# Mutating an antibody Fv against a HicB-like antitoxin

The target is a HicB-like antitoxin domain-containing protein from Pleomorphomonas.

Target sequence: MAYAVALIHEEENSSFGVSFPDFPGCVSAASNLNDAIARAAVALAAHVKTLGENSQTLPALRTIDDIRRTLEIREAIIAAVPVDMPGKSIPVQITLNEHLLAALDRSAKASGTTRSDKIAEAIRASLRV

Starting binder, with VH and VL each numbered sequentially: VH: QVQLQESGPGLVKPSETLSLTCTVSGFPVSGSTWHWVRQAPGKGLEWLGVIYKGGSTDYNTPFTSRLTISVDTSKNQFSLKLSSVTAADTAVYYCARFAELALLHWGQGTLVTVSS VL: EIVLTQSPDFQSVTPKEKVTITCRASQSVWIFLHWYQQKPDQSPKLLIKHITTLLSGIPSRFSGSGSGTDFTLTINSLEAEDAATYYCQQNVKYPFTFGQGTKLEIK

Predicted structure:
């Protein structure tokens, strides 16, 4: 279980806004603090899922201690929000039949993608995930 | 709509106290944190200080001995006093509201000239 | 104190061209980097808060990007009304500090 730092602030309408220092543009809001945190967790999960689906780089998560040492403004409440971070890409070495690999590479080129992406696509299809 | 307007004398003599008031409309002055920022003619922006809900303050280091920021809830105003002014204090002074973790609302600014 | 350094100090630009202004912070300001527009004899106007978030009423030709210490304001197709001085500003630590400004003029 990973945790992202959330910053919660009070807005004009007695509502609460939430932002994430590690995820620019990921925001939520609610009419009370507990709901703001709960909706922030949902918003973060959706944001991270979208980053993973688009093969975008996921940020390293700062700790509460990192934030507290640097942030001096008093208007923000600091919270830790649980998040399931997608797995990292891990290099693997495999041996394939040379004709199979050539066919795979032609398919990847025709699709405008990489060998690694085509292999991952095939594995997901085989595992039905 | 939150609106802020600075007011005060446009001319202050050296060694005297510069005194400005920011009148807040559309929002209670007790409900936010408020800042002062200044801009010398042809120069950049310089943050002066902040007053929090409850009345505590933080001042930019060069001004800690000369600057006082205060609130008058009955008039819905907050104020700046800068003592012992010199020509270097000639600037446009802005009041600003801190909201949404940024300096969101600004006054129109008032020029204060320090001159004999 | 966190120093913000903008580049360029001045730029003369033809309408409809893309404009890029950079801001470099002397230490990390995380998401607490904001952009202001100031026209002559006016107060600063907040354009973009927290690196990327456009304020209501700001044209979509403005965008912000960057992370940590290196930030960029982009005007995708400059219009005549965009002639102004632009400032970046941080509020992660006191004192709040501003960049020295970038003046844009129309050729």
């Amino acid at each position: 279980m990973a945790y992202a730092v959330a910053l919660i602030h009070e807005e004009e309408n007695s509502s609460f806004g939430v932002s994430f220092p590690d995820f620019p543009g990921c925001v939520s809001a609610a009419s009370n603090l507990n709901d703001a945190i709960a909706r922030a967790a949902v918003a973060l999960a959706a944001h991270v899922k979208t980053l993973g689906e688009n093969s975008q780089t996921l940020p390293a998560l700062r700790t509460i201690d990192d934030i507290r040492r640097t942030l001096e403004i008093r208007e923000a409440i600091i919270a830790a929000v649980p998040v399931d971070m997608p797995g990292k890409s891990i290099p693997v070495q495999i041996t394939l039949n040379e004709h199979l690999l050539a066919a795979l590479d032609r398919s990847a080129k025709a699709s405008g993608t990489t060998r690694s992406d085509k292999i991952a696509e095939a594995i997901r299809a085989s595992l039905r995930v | 709509q939150v609106q802020l307007q600075e007011s005060g004398p446009g001319l202050v003599k050296p060694s005297e106290t510069l005194s400005l008031t920011c009148t807040v409309s559309g929002f209670p002055v007790s409900g936010s944190t408020w800042h002062w920022v200044r801009q010398a003619p042809g120069k950049g922006l310089e943050w002066l200080g902040v007053i929090y809900k409850g009345g505590s303050t933080d001042y930019n280091t060069p001004f800690t001995s000369r600057l006082t920021i205060s609130v008058d809830t009955s008039k819905n105003q907050f104020s700046l006093k800068l003592s012992s002014v010199t020509a270097a204090d000639t600037a446009v002074y802005y009041c600003a509201r801190f909201a949404e973790l940024a300096l969101l609302h600004w006054g129109q600014g008032t020029l204060v000239t320090v001159s004999s | 104190e966190i120093v913000l350094t903008q580049s360029p100090d001045f730029q003369s630009v033809t309408p409809k061209e893309k404009v890029t202004i950079t801001c470099r912070a002397s230490q990390s300001v995380w998401i607490f980097l904001h952009w202001y527009q100031q026209k002559p004899d006016q107060s600063p106007k907040l354009l973009i808060k927290h690196i990327t978030t456009l304020l209501s009423g700001i044209p979509s030709r403005f965008s912000g990007s960057g992370s940590g210490t290196d930030f960029t304001l982009t005007i995708n197709s400059l219009e005549a009304e965009d002639a102004a001085t632009y400032y970046c500003q941080q509020n992660v630590k006191y004192p709040f500090t501003f960049g020295q400004g970038t003046k844009l003029e129309i050729k």

All structures and binding effects described here are computed predictions, and none has been measured.

## Step 1: VH D58N, VL V92I and VL K93Q

Q: What happens to predicted affinity when VH D58N, VL V92I and VL K93Q enter the starting design, our first reference?

A: It falls sharply, so the reference stays. VH Asp58 in CDR-H2 forms a salt bridge with target Arg74. In CDR-L3, VL Val92 and Lys93 lie against target Thr70 to Glu72. The variant removes two charges near oppositely charged partners and has no reliable pose, but no single mutation can be blamed.

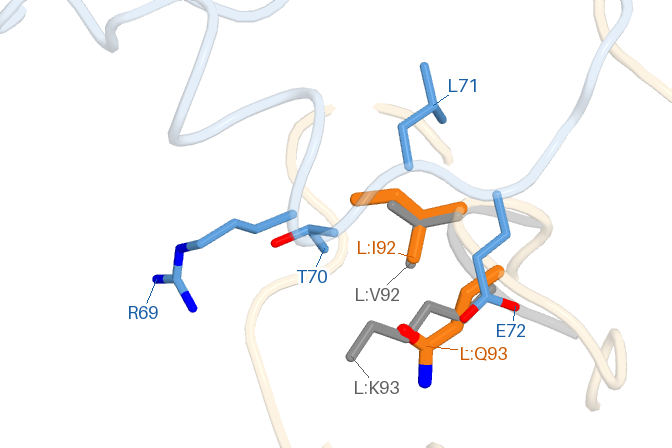
VL V92I and K93Q overlaid on the reference pose near target Arg69 to Glu72, with old side chains gray, new ones orange and target residues blue. Throughout, dashed lines are the polar contacts of just the one model drawn; the description keeps to bonds found in a majority of the models.

## Step 2: VL N91M

Q: Does VL N91M enhance predicted binding?

A: No, it greatly reduces it and is set aside. VL Asn91 in CDR-L3 only grazes target Ile73. The longer methionine may not fit, but the variant cannot be placed with confidence, and the contacts do not explain the loss.

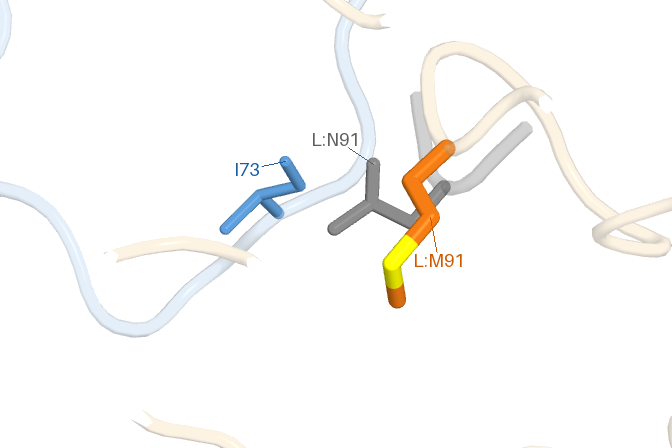
VL N91M beside target Ile73.

## Step 3: VH Y52E

Q: I'm tempted to drop VH Y52E. Would that mean missing a better binder?

A: No, drop it; predicted binding declines. The ring of VH Tyr52 in CDR-H2 rests on target Arg74. Glutamate could in principle pair with arginine, yet no dependable pose emerges, suggesting that aromatic packing is worth more here than another negative charge.

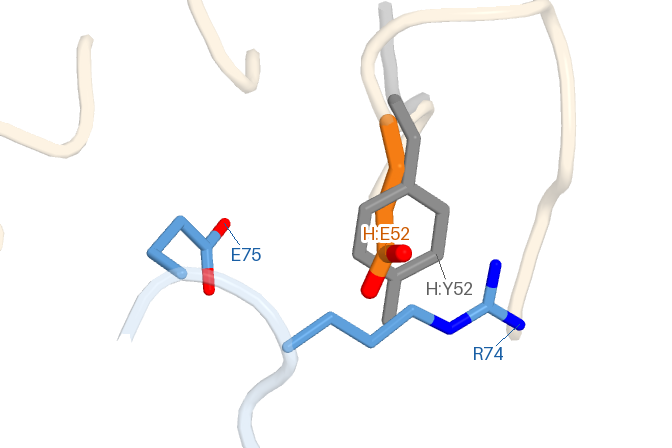
VH Y52E overlaid on the reference pose near target Arg74 and Glu75.

## Step 4: VL K93N

Q: What's VL K93N likely to do to binding?

A: It is predicted to diminish it greatly, so lysine stays. VL Lys93 lies against target Thr70 and Glu72, whereas the asparagine variant has no settled pose. Lysine's reach and positive charge probably suit this acidic neighbor, which would also fit step 1, where glutamine replaces it.

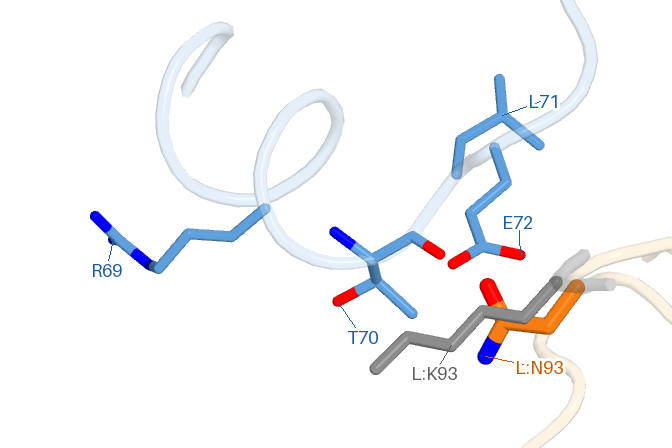
VL K93N beside target Arg69 to Glu72.

## Step 5: VH F27E, VL W30I and VL V92E

Q: What happens to affinity with VH F27E, VL W30I and VL V92E?

A: Predicted affinity falls steeply, and the reference stands. VH Phe27 in CDR-H1 contacts target Glu12, VL Trp30 in CDR-L1 covers target Arg62, Ile67 and Thr70, and VL Val92 shares a backbone hydrogen bond with target Glu72. Both new glutamates would sit near target glutamates. Repulsion is plausible, though there is no trustworthy pose to confirm it.

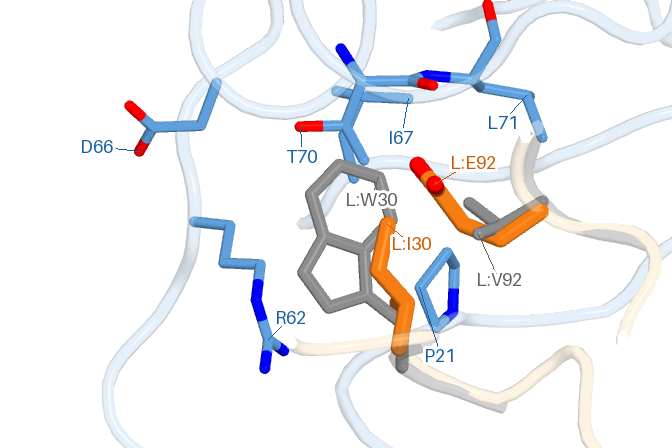
VL W30I and V92E overlaid on the reference pose near target Arg62, Ile67, Thr70 and Leu71.

## Step 6: VH Y52G, K53V and H105Y

Q: Does combining VH Y52G, K53V and H105Y enhance binding?

A: No, modelled binding is much weaker, and the set is discarded. VH Lys53 (CDR-H2) and His105 (CDR-H3) only brush target Glu10 and Glu12, respectively, while glycine removes the ring that meets target Arg74. That loss echoes step 3, but the variant's pose is uncertain and any of the three could contribute.

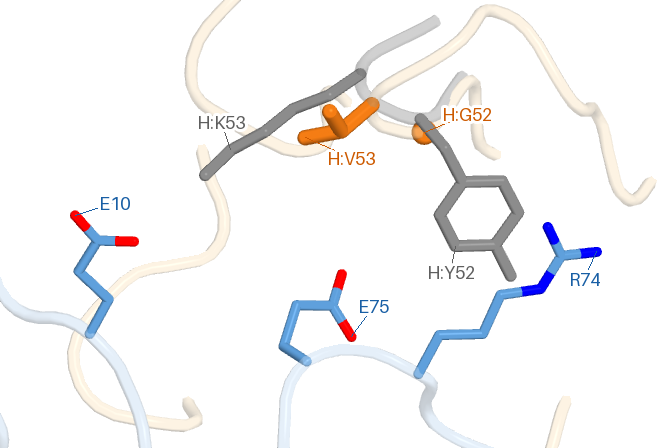
VH Y52G and K53V overlaid on the reference pose near target Glu10, Arg74 and Glu75.

## Step 7: VL W30I

Q: Would skipping VL W30I on its own mean missing a better binder?

A: Yes, keep it; it is predicted to bind far better and becomes the reference. Isoleucine reaches target Arg62, Ile67 and Thr70 just as tryptophan does, while VH Leu101 and VL Tyr94 gain contact with target Ile73. The smaller hydrophobic side chain may let the other loops settle closer. Step 5's loss therefore probably involves its other mutations.

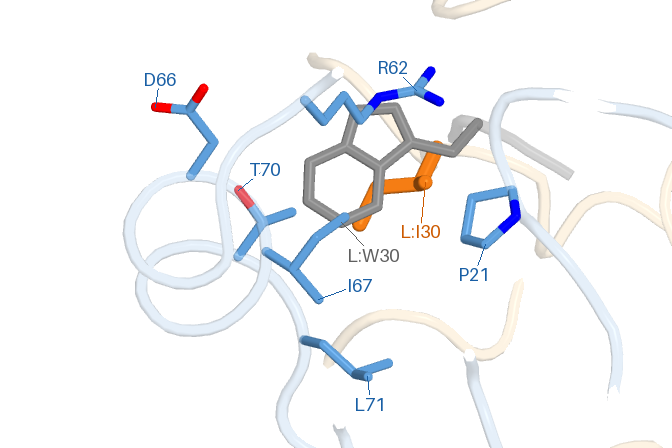
VL W30I beside target Arg62, Ile67 and Thr70.

## Step 8: VL F96I

Q: What's VL F96I likely to do to binding?

A: It is expected to diminish it, so phenylalanine stays. VL Phe96 in CDR-L3 presses against target Ile73. Isoleucine makes no consistent target contact, and VH Leu101 also loses its hold on Ile73. Hydrophobicity alone seems insufficient without the ring's reach.

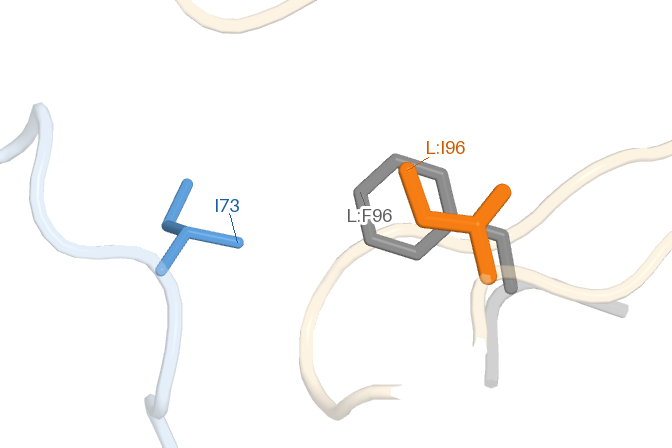
VL F96I beside target Ile73.

## Step 9: VH Y52S, VH F98Q and VL V92Y

Q: How does affinity respond to VH Y52S, VH F98Q and VL V92Y?

A: Computed affinity drops sharply, leaving the reference unchanged. Polar side chains replace two rings: VH Tyr52 on target Arg74, and VH Phe98 in CDR-H3 on target Ile73 and Glu75. VL position 92 also grows bulkier beside target Thr70 and Leu71. Without a credible pose, lost packing and crowding both remain possible causes.

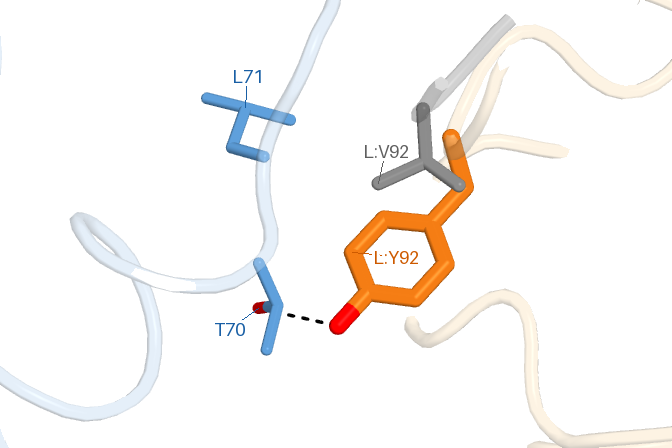
VL V92Y beside target Thr70 and Leu71.

## Step 10: VH E100T

Q: Does VH E100T enhance binding?

A: Yes, predicted binding improves, and this becomes the reference. VH Glu100 in CDR-H3 touches target His9 but sits near the like charge of target Glu11. Threonine instead hydrogen-bonds to Glu11, and its backbone bonds to that of target Glu10.

VH Ser32 and His35 gain hydrogen bonds to target Glu10 and Glu75, respectively, although VH Arg97 loses its salt bridge to target Glu12 and VH Leu101 loses some packing. Trading repulsion for hydrogen bonds apparently outweighs those costs.

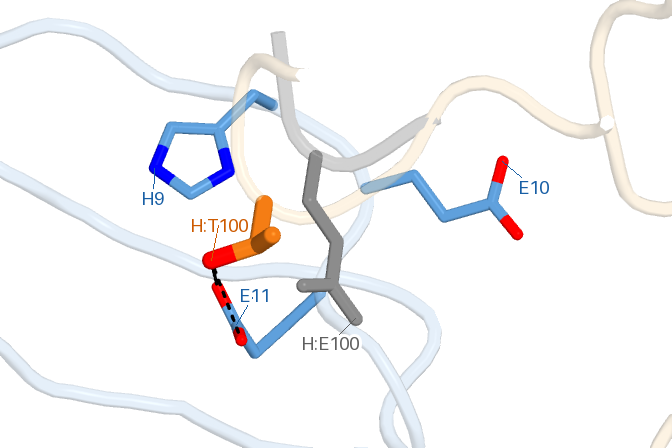
VH E100T beside target His9, Glu10 and Glu11.

## Step 11: VH A99L, VL I31F and VL V92L

Q: I'm tempted to drop the VH A99L, VL I31F and VL V92L variant. Would I miss a better binder?

A: Yes, keep it; modelled binding is stronger, making it the reference. VH Leu99 in CDR-H3 spans target Glu10 to Glu12, where alanine meets only Glu10. VL Phe31 in CDR-L1 keeps isoleucine's contact with target Pro21 and adds Leu7, Ser19, Phe20 and Pro24. VL Leu92 preserves valine's contacts.

Salt bridges form from VH Lys53 to target Glu10 and from VL Lys49 to target Glu11, while the VH Ser32 and His35 hydrogen bonds disappear. Broader packing plausibly helps, but the three mutations are not tested separately.

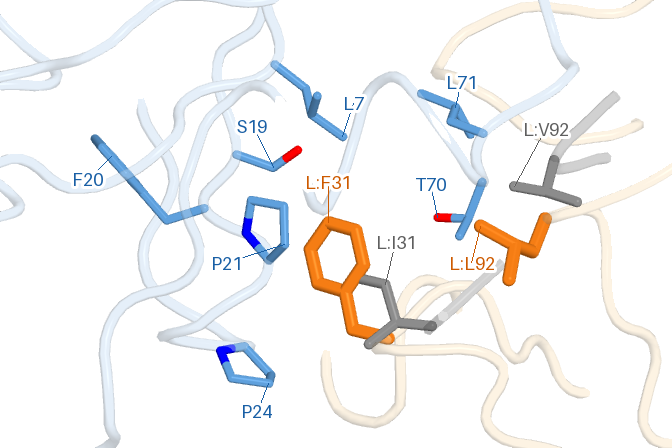
VL I31F and V92L near target Leu7, Ser19 to Pro21, Pro24, Thr70 and Leu71.

## Step 12: VL H50A

Q: What's VL H50A likely to do to binding?

A: The prediction is weaker binding, so histidine stays. VL His50 in CDR-L2 skims target Ser19 and Pro24, and alanine skims only Pro24. VL Phe32 gains target Ile73, but VH Phe98 loses it, and VH Leu101 loses target Leu7 and Glu75. Histidine may help indirectly by supporting CDR-H3.

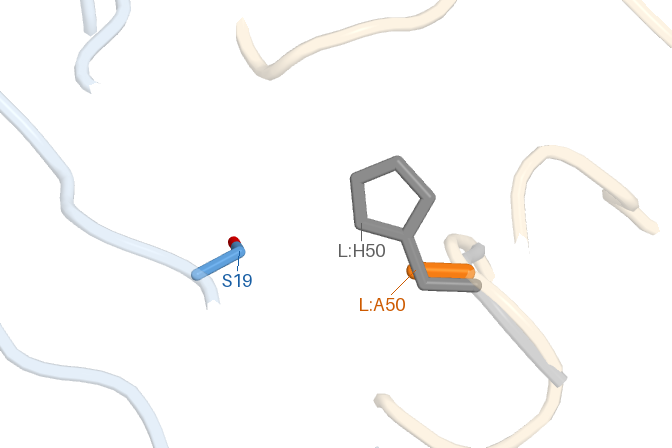
VL H50A beside target Ser19.

## Step 13: VL K49H

Q: What happens to affinity when VL K49H is introduced?

A: Predicted affinity falls sharply, and the reference holds. VL Lys49, a framework residue, forms a salt bridge with target Glu11. Histidine, shorter and mostly neutral, finds no stable target contact. VL Thr52 also loses its hydrogen bond to the backbone of target Gly25, and some packing on target Leu7 and Ile67 disappears. The salt bridge may anchor a wider area.

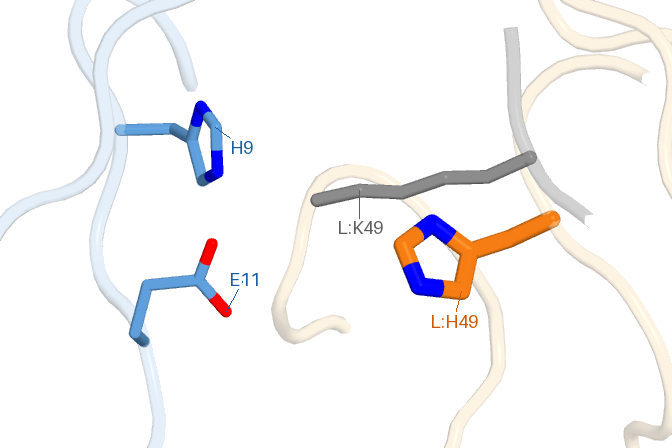
VL K49H beside target His9 and Glu11.

## Step 14: VH G31T, S56T and F98Y

Q: Do VH G31T, S56T and F98Y together enhance binding?

A: No, they reduce computed binding and are not kept. VH Thr31 in CDR-H1 lacks glycine's faint contact with target Glu10. VH Thr56 in CDR-H2 retains the hydrogen bond to target Arg74, and VH Tyr98 still meets target Ile73 and Glu75, though VH Leu101 loses Glu75. These small shifts do not clearly explain the decline.

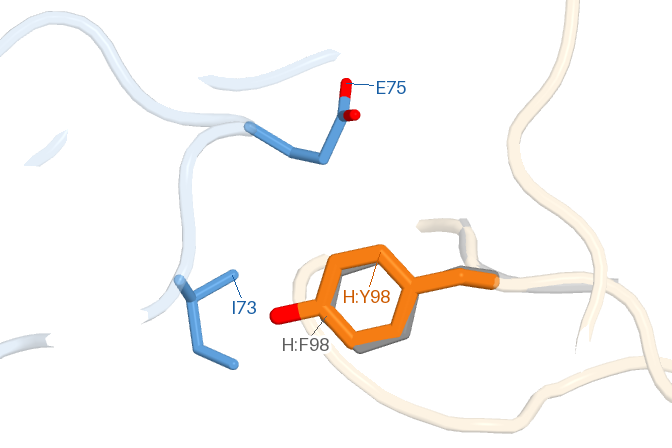
VH F98Y beside target Ile73 and Glu75.

## Step 15: VL I30F, F31L and T52V

Q: Would dropping the VL I30F, F31L and T52V variant mean missing a better binder?

A: No, drop it; predicted binding declines. VL Phe30 adds target Thr70 to its contacts, but VL Leu31 keeps only target Pro21 and Pro24 from phenylalanine's broad patch. VL Val52 in CDR-L2 touches target Pro24 and gives up threonine's hydrogen bond to Gly25. Either loss could matter, as could restoring a ring at VL position 30.

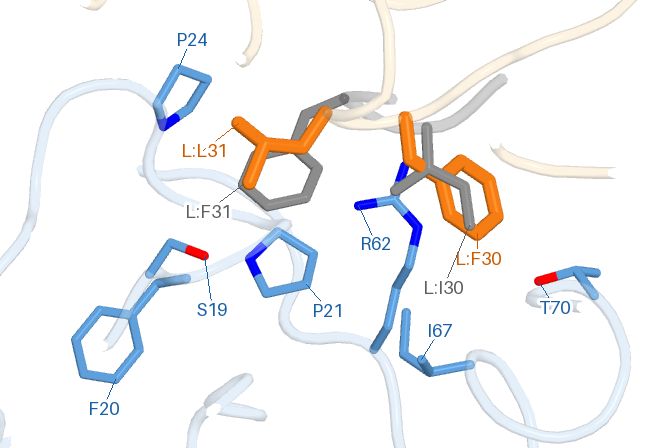
VL I30F and F31L near target Ser19 to Pro21, Pro24, Arg62, Ile67 and Thr70.

## The resulting design

The best design comes from step 11 and is predicted to bind far better than the start. It carries VH A99L and E100T with VL W30I, I31F and V92L.

Its sequence: VH: QVQLQESGPGLVKPSETLSLTCTVSGFPVSGSTWHWVRQAPGKGLEWLGVIYKGGSTDYNTPFTSRLTISVDTSKNQFSLKLSSVTAADTAVYYCARFLTLALLHWGQGTLVTVSS VL: EIVLTQSPDFQSVTPKEKVTITCRASQSVIFFLHWYQQKPDQSPKLLIKHITTLLSGIPSRFSGSGSGTDFTLTINSLEAEDAATYYCQQNLKYPFTFGQGTKLEIK

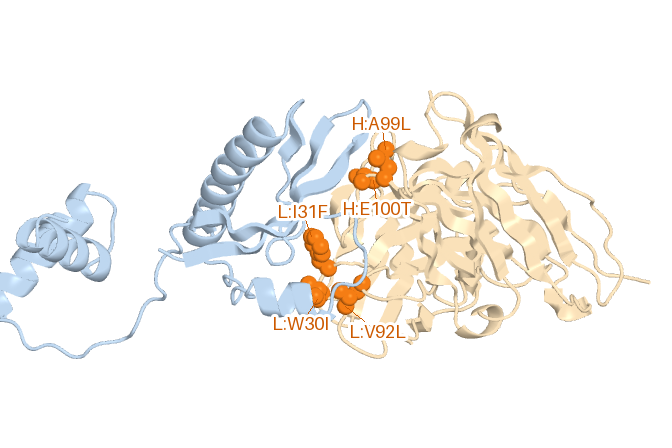
The final complex, with the target pale blue, the binder pale orange and side chains that differ from the start as orange spheres.

## What this target wants from a binder

At target Glu10 to Glu12, the predictions favor neutral or positive partners: VH Thr100 for hydrogen bonds, VH Leu99 for packing, and VL Lys49 and VH Lys53 for salt bridges.

Along target Thr70 to Glu75, they favor rings at VH Tyr52, VH Phe98 and VL Phe96, an aliphatic residue at VL position 92 and a long, positive VL Lys93. VH Ser56 and Asp58 supply polar partners for target Arg74.

In CDR-L1, they favor compact VL Ile30 against target Arg62 and Ile67, and aromatic VL Phe31 across the patch around target Pro21. Support for VH positions 53, 56, 58, 98 and 99 and VL positions 31 and 92 comes only from contacts and combined mutations.

The predictions argue against placing acids near the target's glutamates, shortening the contacting lysines, removing the rings on target Ile73 and Arg74, or trimming VL His50 just because its direct contact is slight.